Interviewer: What surface of the target does this binder cover?

Designer: A patch of helix and neighbouring loops, where hydrophobic side chains lie beside exposed backbone and charged groups. The target is a nucleotidyltransferase family protein from an unclassified Xanthobacter, possibly just one domain of it, and the binder is an antibody Fv. Nothing here is measured: both the structures and the effects on binding come from computation.

Interviewer: The target sequence is: MIDKIREAVRFWAASQPLVSEVWLFGSRAKGVSRPGSDVDLAIVISASGEGVRLAFWIENADRWKAELSRQLGLDVSVNHLDWSRSVGIVAEAVRKDGQRLYLRAGD

The starting heavy and light chains are: VH: EVQLVESGGGLIQPGGSLRLSCVVSGFTLSDYIMSWIRQAPGKGLEWVSVIIGPSNTGYADSVKGRFTISRDSSQNTLYLQMNSLRAEDTAVYYCARPQKGFDAWGQGTLVTVSS VL: DIQMTQSPSPLSASVGDRVTITCQASQDIVKYVNWYQQKPGKAPKLLIHDASKLQAGVPSRFSGSGSGTDFTFTISSLQPEDIATYYCQQDYSLRFTFGGGTKVEIK

The predicted pose of the binder on its target:
């Protein structure tokens, strides 16, 4: 199941040049999910400046959720992960139990 | 190869209008945040405008209400519509891509506003 | 808007000198300062992003440091080809702002 999620995420992320990382967290990352469980994704954006990343996130989050849900055939939760703010619920969850599904190669 | 090419600058009278274009290649314009930055002759750099999405734009106070940033995804082209031009708008106008800093710039187009 | 106050302006130095340019932000911008070099008739060139991260291909004599409100750009040993105007710029917010510039000349 995670391998199928990774493949779909990698395919999707390749078309999103400002997405630098995608992480799986939540029940599926912990190995306690059911086949119909939500997919919890954390998305890292490669623009500088906290405000710049947040603005890009706000512009795209709904579209990204819809695209990923369609590709996976599952309900997807997308969450903004900003490593410059290493304190926070998403960052803590990813550090504890996250699996990185995608990392963009350097420019 | 990433390239940005501005055009549409020229001499215009105060109160006039002008539209700048920036044709990009090597990336898809609509996948990025884009900006216009200007530099008056002999002066420093001044941010003018930013576009994040079709309805998500920002402007410097000095141009707000007079300038409009837009893009045409089919032409991979960024625009700056400049209305009610003033002498203080005289500058070289750059299009630039802000990612981790402004890592890509055009070579600029000169706008001169003079009677 | 976030004001960026840059000093000195102008600056004269000899080949081989250590050159230091400072930039002060009117509010805490964390680390979100970029540094540019501009030669006459050319577009600015990004040298450093996120206060201290050197762009690929930029000589190691260039460096940056600082956080919060006070930022420093250093040329460890000035070369003749370093004659240019240098700008700091914040991208903490989408209302980007630049310092006034420092013209570096060889005396």
């Amino acid at each position: 199941m995670i391998d199928k999620i990774r493949e779909a995420v990698r395919f999707w992320a390749a078309s999103q040049p400002l997405v630098s990382e995608v992480w799986l967290f939540g029940s599926r990352a912990k190995g306690v999910s059911r086949p119909g469980s939500d997919v919890d994704l954390a998305i890292v954006i490669s623009a500088s400046g906290e405000g710049v990343r947040l603005a890009f996130w706000i512009e795209n989050a709904d579209r990204w959720k819809a695209e990923l849900s369609r590709q996976l055939g599952l309900d997807v939760s997308v969450n903004h992960l900003d490593w410059s703010r290493s304190v926070g619920i998403v960052a803590e969850a990813v550090r504890k139990d996250g699996q990185r599904l995608y990392l963009r190669a350097g420019d | 190869e990433v390239q940005l090419v501005e055009s549409g600058g020229g001499l215009i009278q105060p109160g006039g209008s002008l539209r700048l274009s920036c044709v990009v290649s090597g990336f898809t314009l609509s996948d990025y945040i884009m900006s216009w930055i200007r530099q008056a002759p002999g002066k420093g750099l001044e941010w003018v405008s930013v576009i994040i999405g079709p309805s998500n734009t920002g402007y410097a106070d000095s141009v707000k209400g007079r300038f409009t940033i837009s893009r045409d995804s089919s032409q991979n082209t960024l625009y700056l519509q400049m209305n009610s031009l003033r002498a203080e708008d005289t500058a070289v106008y750059y299009c630039a891509r802000p990612q981790k800093g402004f890592d890509a710039w055009g070579q600029g187009t000169l706008v001169t506003v003079s009677s | 808007d976030i004001q960026m106050t840059q000093s000195p302006s102008p600056l004269s130095a000899s080949v081989g000198d250590r050159v230091t340019i400072t930039c002060q932000a009117s509010q805490d911008i964390v680390k979100y300062v970029n540094w540019y070099q501009q030669k006459p008739g050319k577009a600015p060139k990004l040298l450093i992003h996120d206060a201290s991260k050197l762009q690929a291909g930029v000589p190691s004599r260039f460096s940056g440091s600082g956080s919060g409100t006070d930022f420093t750009f250093t040329i460890s040993s000035l070369q003749p080809e370093d004659i240019a105007t240098y700008y700091c710029q914040q991208d903490y917010s989408l209302r980007f702002t630049f310092g006034g510039g420092t013209k570096v000349e060889i005396k």

How do they meet?

Designer: Numbering runs sequentially along each chain, without an antibody scheme. Heavy CDR-H1 lies against target Pro17, Leu18 and Phe56, and CDR-H2 against target Ala55, Phe56 and Glu59. CDR-H3 and the light chain gather around the target stretch from Ser46 to Arg53. This design is our first running best.

Interviewer: Does heavy p.Gln99His + light p.Asp91His give better affinity for the target?

Designer: No, predicted affinity is poorer. Heavy Gln99, in CDR-H3, touches target Leu18 and hydrogen-bonds to Ser46 and Ser48, while light Asp91, in CDR-L3, rests against target Ser48. The mutant cannot be placed reliably on the target. Rigid rings may fit this loop badly, but either substitution could be responsible.

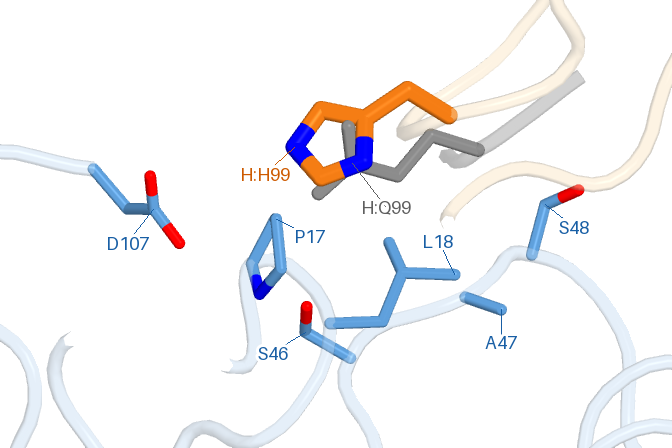
Heavy p.Gln99His near target Leu18, Ser46 and Ser48, with the old side chain gray, the new one orange and target residues blue. The close-ups each come from a single predicted structure, whose polar contacts are dashed; the text counts only contacts that most of the models share.

Interviewer: Does binding survive heavy p.Ile52Lys + heavy p.Lys100His intact?

Designer: No, it is predicted to weaken. Heavy Ile52, in CDR-H2, lies across target Ala55, Phe56 and Glu59, and heavy Lys100, in CDR-H3, meets target Ser48. The mutant's position is uncertain. A charge on that partly hydrophobic helix face could be costly, though the pair doesn't isolate it.

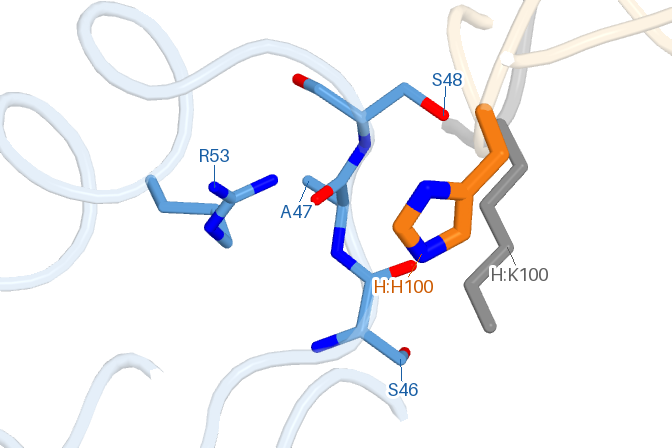
Heavy p.Lys100His, overlaid on the earlier design's pose, near target Ser46, Ala47, Ser48 and Arg53.

Interviewer: Compare heavy p.Asp31Asn + heavy p.Gly53Thr with the running best: which binds more tightly?

Designer: The running best, by prediction. Heavy Asp31, in CDR-H1, sits against target Pro17, and heavy Gly53, in CDR-H2, just grazes target Glu59. No dependable arrangement emerges for the mutant. Glycine allows backbone shapes that threonine resists, which may matter, but the lost charge could matter too.

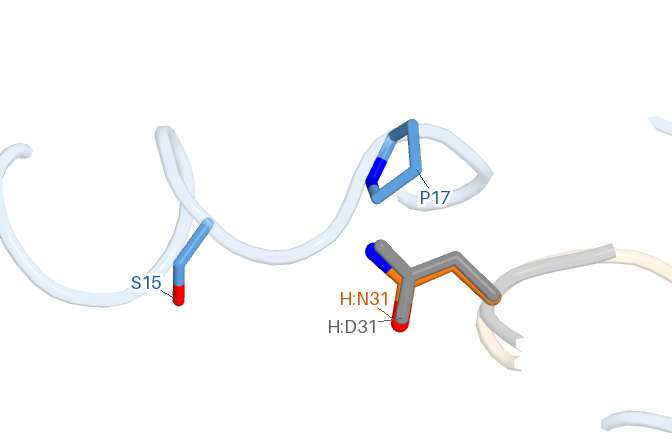
Heavy p.Asp31Asn, overlaid on the earlier design's pose, near target Ser15 and Pro17.

Interviewer: After heavy p.Gln99Tyr + light p.Tyr32Phe, does the binder hold the target more or less avidly?

Designer: Less avidly, the model suggests, and it leaves the new contacts unresolved. Light Tyr32, in CDR-L1, touches target Gly49 and Arg53 and hydrogen-bonds to Arg53 and Ser84. Phenylalanine lacks its hydroxyl, while heavy position 99 trades a flexible amide for a bulky ring. Either could disturb the polar contacts.

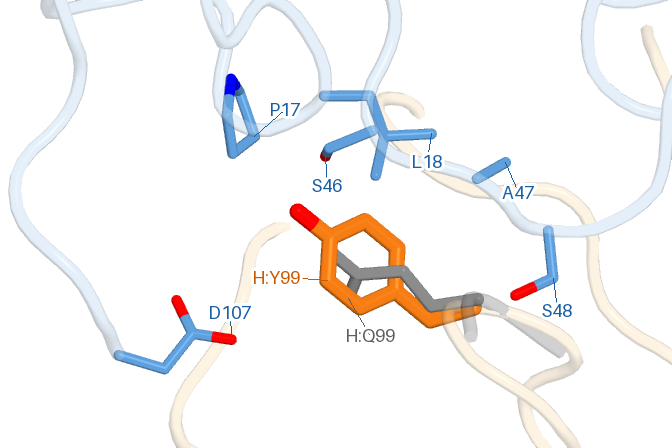
Heavy p.Gln99Tyr, overlaid on the earlier design's pose, near target Leu18, Ser46 and Ser48.

Interviewer: Would light p.Tyr32Val strengthen the grip?

Designer: No, the predicted grip weakens, with no trustworthy placement. Valine's side chain cannot make tyrosine's hydrogen bonds to target Arg53 and Ser84. I infer that a purely hydrophobic group suits this polar spot poorly.

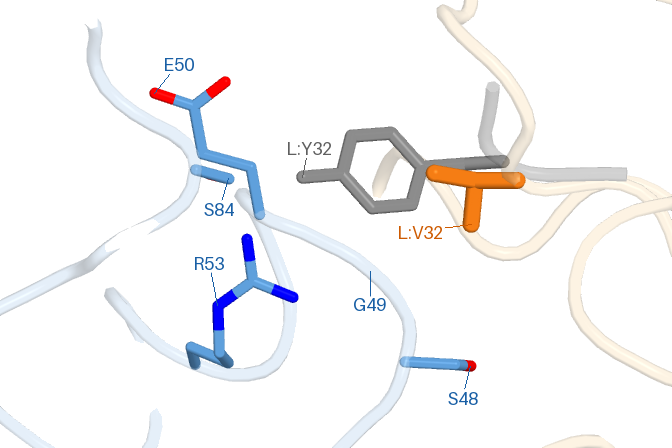
Light p.Tyr32Val near target Gly49, Arg53 and Ser84.

Interviewer: Does heavy p.Ile52Arg improve on the affinity of the running best?

Designer: No, computed affinity is poorer, and the binding geometry is uncertain. Arginine might seem a partner for target Glu59, but isoleucine also covers target Ala55 and Phe56. This substitution stands alone and agrees with the lysine mutant, so the site probably prefers compact hydrophobic contact to a long, charged side chain.

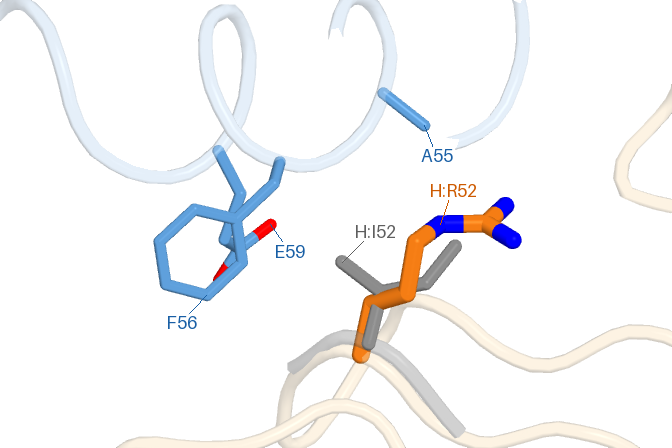
Heavy p.Ile52Arg, overlaid on the earlier design's pose, near target Ala55, Phe56 and Glu59.

Interviewer: Does binding come through heavy p.Pro98Leu intact?

Designer: Yes, and it is predicted to improve. Heavy Pro98, in CDR-H3, has no consistent contact with the target, whereas leucine reaches target Val52. Covering more of that hydrophobic side chain plausibly explains the gain, although removing proline may also relax the loop. This mutant becomes the running best.

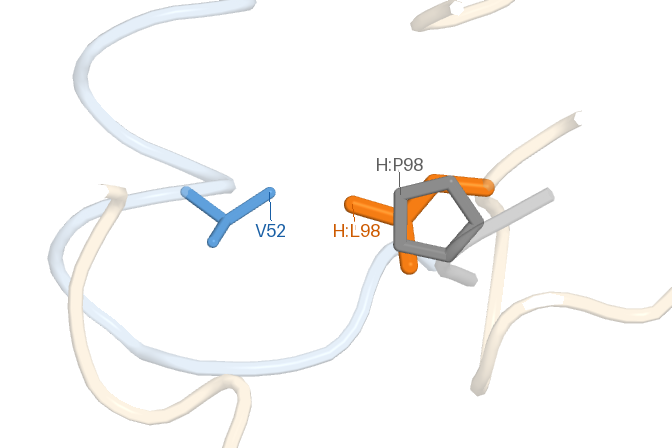
Heavy p.Pro98Leu beside target Val52.

Interviewer: Which binds more tightly, heavy p.Ile33Leu + heavy p.Leu98Met or the running best?

Designer: The model favors the running best. There, heavy Ile33 in CDR-H1 meets target Phe56, and heavy Leu98 meets target Val52. Both replacements are hydrophobic, yet the mutant has no reliable placement. Shape may therefore matter as well as hydrophobicity, at one position or both.

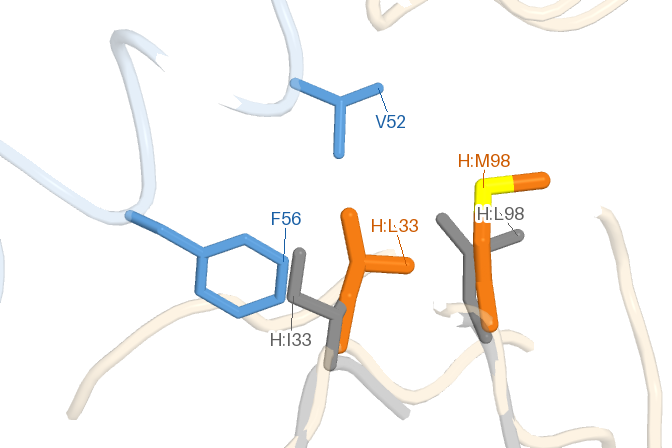
Heavy p.Ile33Leu + heavy p.Leu98Met near target Val52 and Phe56.

Interviewer: With heavy p.Pro54Met, is the target bound more or less avidly?

Designer: Less avidly, as modelled. Heavy Pro54, in CDR-H2, only brushes target Glu59, and methionine's position is unresolved, so contacts explain little. Proline may be helping to hold the loop's shape.

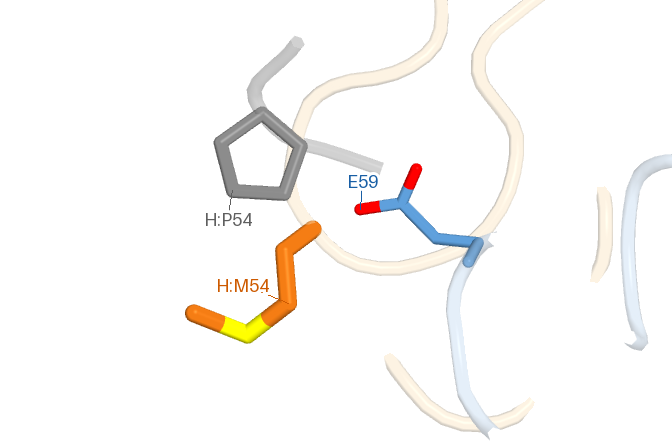
Heavy p.Pro54Met beside target Glu59.

Interviewer: Would heavy p.Gly53Lys + heavy p.Ser55Arg tighten the binder's hold?

Designer: No, the predicted hold is far weaker. Both original CDR-H2 residues skim target Glu59. Positive charges look attractive there, but no credible complex results. Long side chains may crowd or reshape this turn, and I can't divide the blame between them.

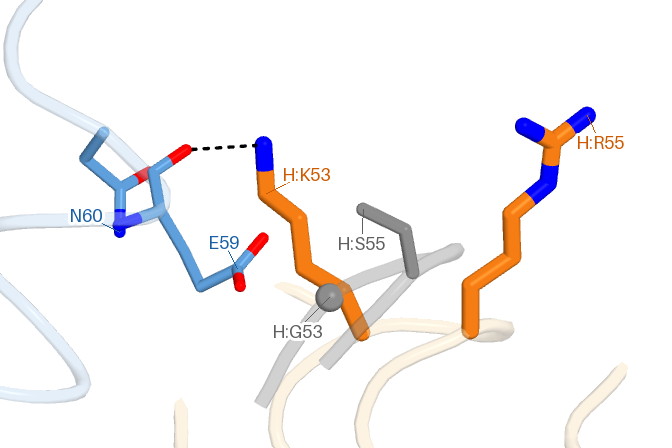
Heavy p.Gly53Lys + heavy p.Ser55Arg near target Glu59 and Asn60.

Interviewer: Does light p.Tyr32Trp give better affinity than the running best has?

Designer: No, far poorer predicted affinity. In the running best, light Tyr32 lies against target Ser48 and Gly49 and hydrogen-bonds to Arg53. The tryptophan mutant cannot be positioned with confidence. Its larger ring has no hydroxyl and may be awkward beside this loop.

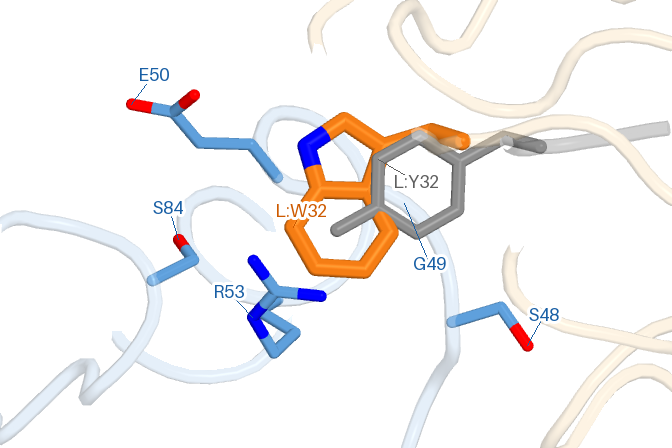
Light p.Tyr32Trp near target Ser48, Gly49 and Arg53.

Interviewer: Does binding survive light p.Tyr92Asn?

Designer: Yes, it is predicted to stay about the same. At this CDR-L3 position, tyrosine and asparagine alike make only glancing contact with target Gly49, Glu50 and Gly51, so the ring seems to contribute little here. Light Phe96 loses its contact with target Val52, without an evident penalty. The running best keeps tyrosine.

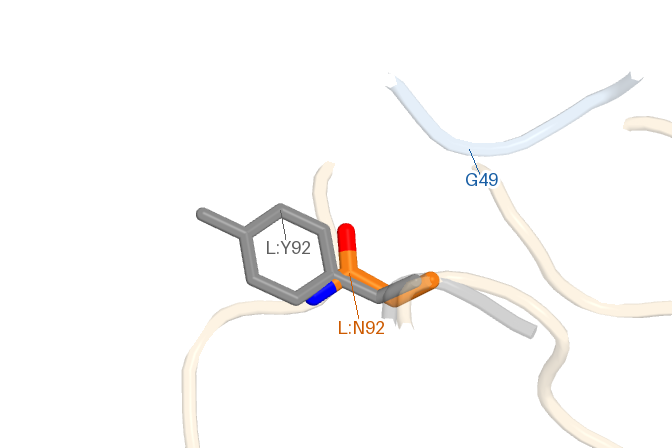
Light p.Tyr92Asn beside target Gly49.

Interviewer: Set light p.Leu94Ile against the running best: which binds more tightly?

Designer: Neither; their predictions look equivalent. Both side chains reach from CDR-L3 to target Val52. Elsewhere, heavy Ile33 gains contact with target Leu18, and heavy Ser55 and Asn56 engage target Glu59, while heavy Gln99 loses its hydrogen bond to target Ser46. These shifts may offset one another, and leucine stays.

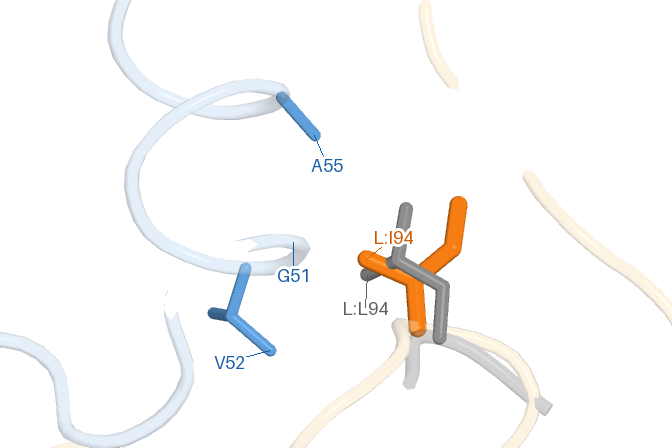
Light p.Leu94Ile near target Gly51, Val52 and Ala55.

Interviewer: After light p.Tyr32Phe on its own, is binding more or less avid?

Designer: Far less avid, according to the model, which finds no convincing arrangement. Only the hydroxyl is removed, and with it the side chain's means of hydrogen bonding to target Arg53. That suggests a polar group matters here, and the ring alone isn't enough.

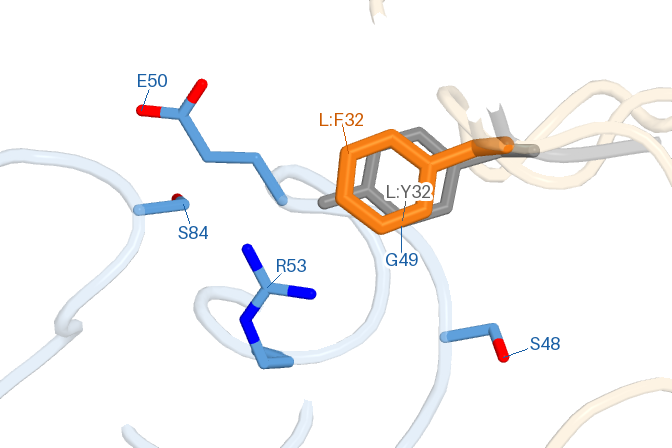
Light p.Tyr32Phe near target Ser48, Gly49 and Arg53.

Interviewer: Would light p.Tyr32Asp strengthen the grip?

Designer: Yes, the predicted grip strengthens. Aspartate gives up tyrosine's contacts with target Ser48 and Arg53, keeps Gly49 and hydrogen-bonds to the backbone of Glu50. Light Tyr92 now rests on target Glu50 and forms a backbone-to-backbone hydrogen bond with Gly51, although heavy Gln99 loses its bond to target Ser46. A short polar side chain may let the light chain settle against the target's backbone, which valine, phenylalanine and tryptophan apparently fail to do. This is the new running best.

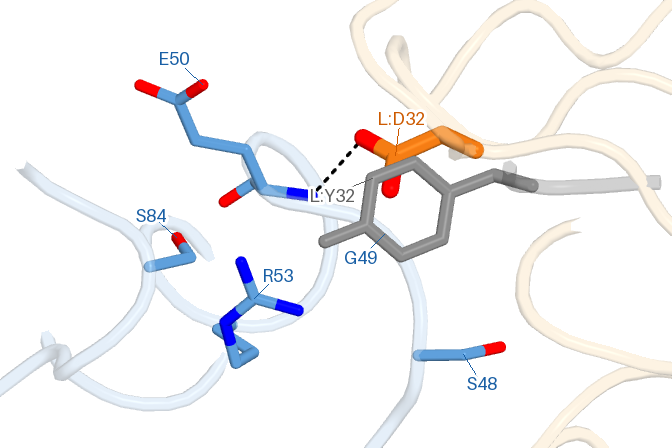
Light p.Tyr32Asp near target Gly49, Glu50 and Arg53.

Interviewer: Does heavy p.Gly53Asp + light p.Asp50Glu bring better affinity?

Designer: No, computed affinity is far poorer. Where heavy Gly53 grazes target Glu59, aspartate presses a like charge against it. Light position 50, in CDR-L2, goes from skimming target Ser48 and Gly49 to skimming only Ser48. Heavy Gln99 and Lys100 gain contacts around target Ser46 and Ala47, but heavy Asp31 and Tyr32 lose their hold on the target's Pro17 and Leu18 patch. Repulsion may shift the binder, though neither substitution is tested alone.

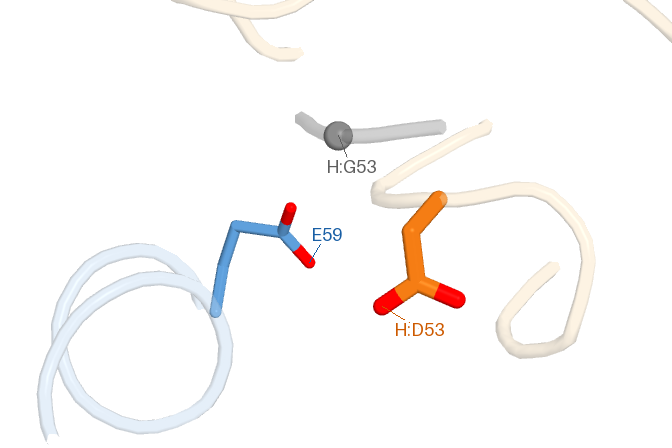
Heavy p.Gly53Asp beside target Glu59.

Interviewer: Does binding survive heavy p.Asn56Gln + heavy p.Gln99Arg intact?

Designer: Yes, and the prediction improves. Heavy Asn56, in CDR-H2, hardly reaches target Ala55 and Glu59. The longer glutamine lies against Ala55 and hydrogen-bonds to its backbone and to Glu59. Heavy Arg99 keeps glutamine's contact with target Leu18 and the backbone bond to Ser48, and adds a salt bridge to target Asp107. Heavy Pro54 and Ser55 also engage target Glu59. Extra reach plausibly helps at both positions, but the credit belongs to the pair, which is carried forward.

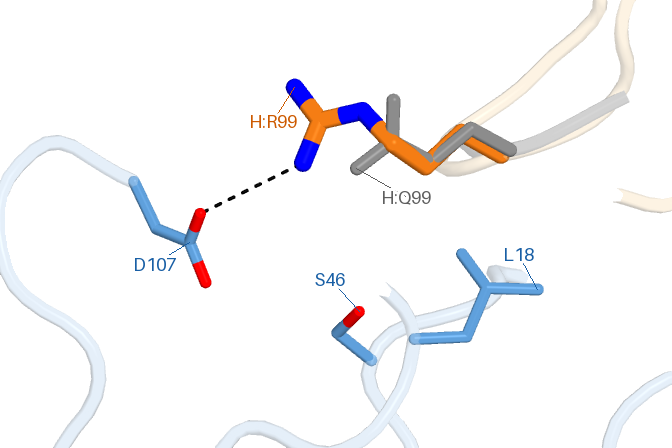
Heavy p.Gln99Arg near target Leu18, Ser46 and Asp107.

Interviewer: Which design comes out best overall?

Designer: That one, combining heavy p.Asn56Gln + heavy p.Pro98Leu + heavy p.Gln99Arg + light p.Tyr32Asp. Its predicted binding is far better than the starting design's, and its interface is modelled with confidence.

Its chains are: VH: EVQLVESGGGLIQPGGSLRLSCVVSGFTLSDYIMSWIRQAPGKGLEWVSVIIGPSQTGYADSVKGRFTISRDSSQNTLYLQMNSLRAEDTAVYYCARLRKGFDAWGQGTLVTVSS VL: DIQMTQSPSPLSASVGDRVTITCQASQDIVKDVNWYQQKPGKAPKLLIHDASKLQAGVPSRFSGSGSGTDFTFTISSLQPEDIATYYCQQDYSLRFTFGGGTKVEIK

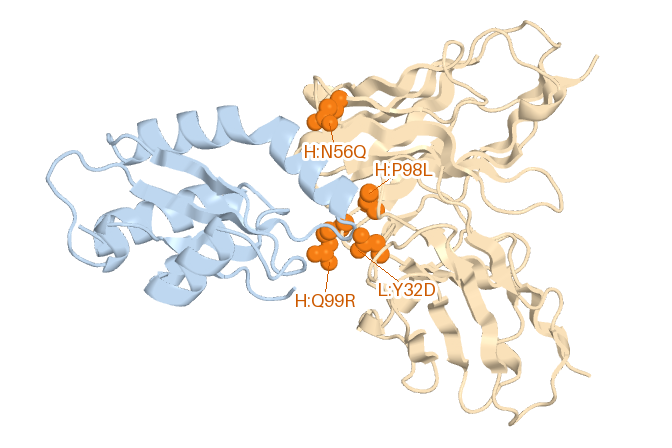
The whole final complex, with the target pale blue, the binder pale orange and side chains that differ from the start as orange spheres.

Interviewer: So what does this target want from a binder?

Designer: The predictions favor well-fitted hydrophobic cover for its helix. Heavy Leu98 and light Leu94 and Phe96 gather on target Val52, while heavy Ile33 and Ile52 cover target Phe56. Isoleucine serves about equally well at light 94. Heavy Asp31 and Tyr32 cover the target's Pro17 and Leu18 patch.

Around that core, they favor polar groups of suitable length. Light Asp32 bonds to the backbone of target Glu50, despite the like charge nearby, and light Asp91 bonds to target Ser48. Heavy Ser55 and Gln56 offer neutral hydrogen bonds to target Glu59, and heavy Arg99 reaches target Asp107.

They argue against hydrophobic replacements at light 32, long positive side chains at heavy 52, and methionine for heavy Pro54. Replacing heavy Gly53, especially with a charged residue, and putting rings at heavy 99 also look unfavorable, though that evidence comes only from paired substitutions.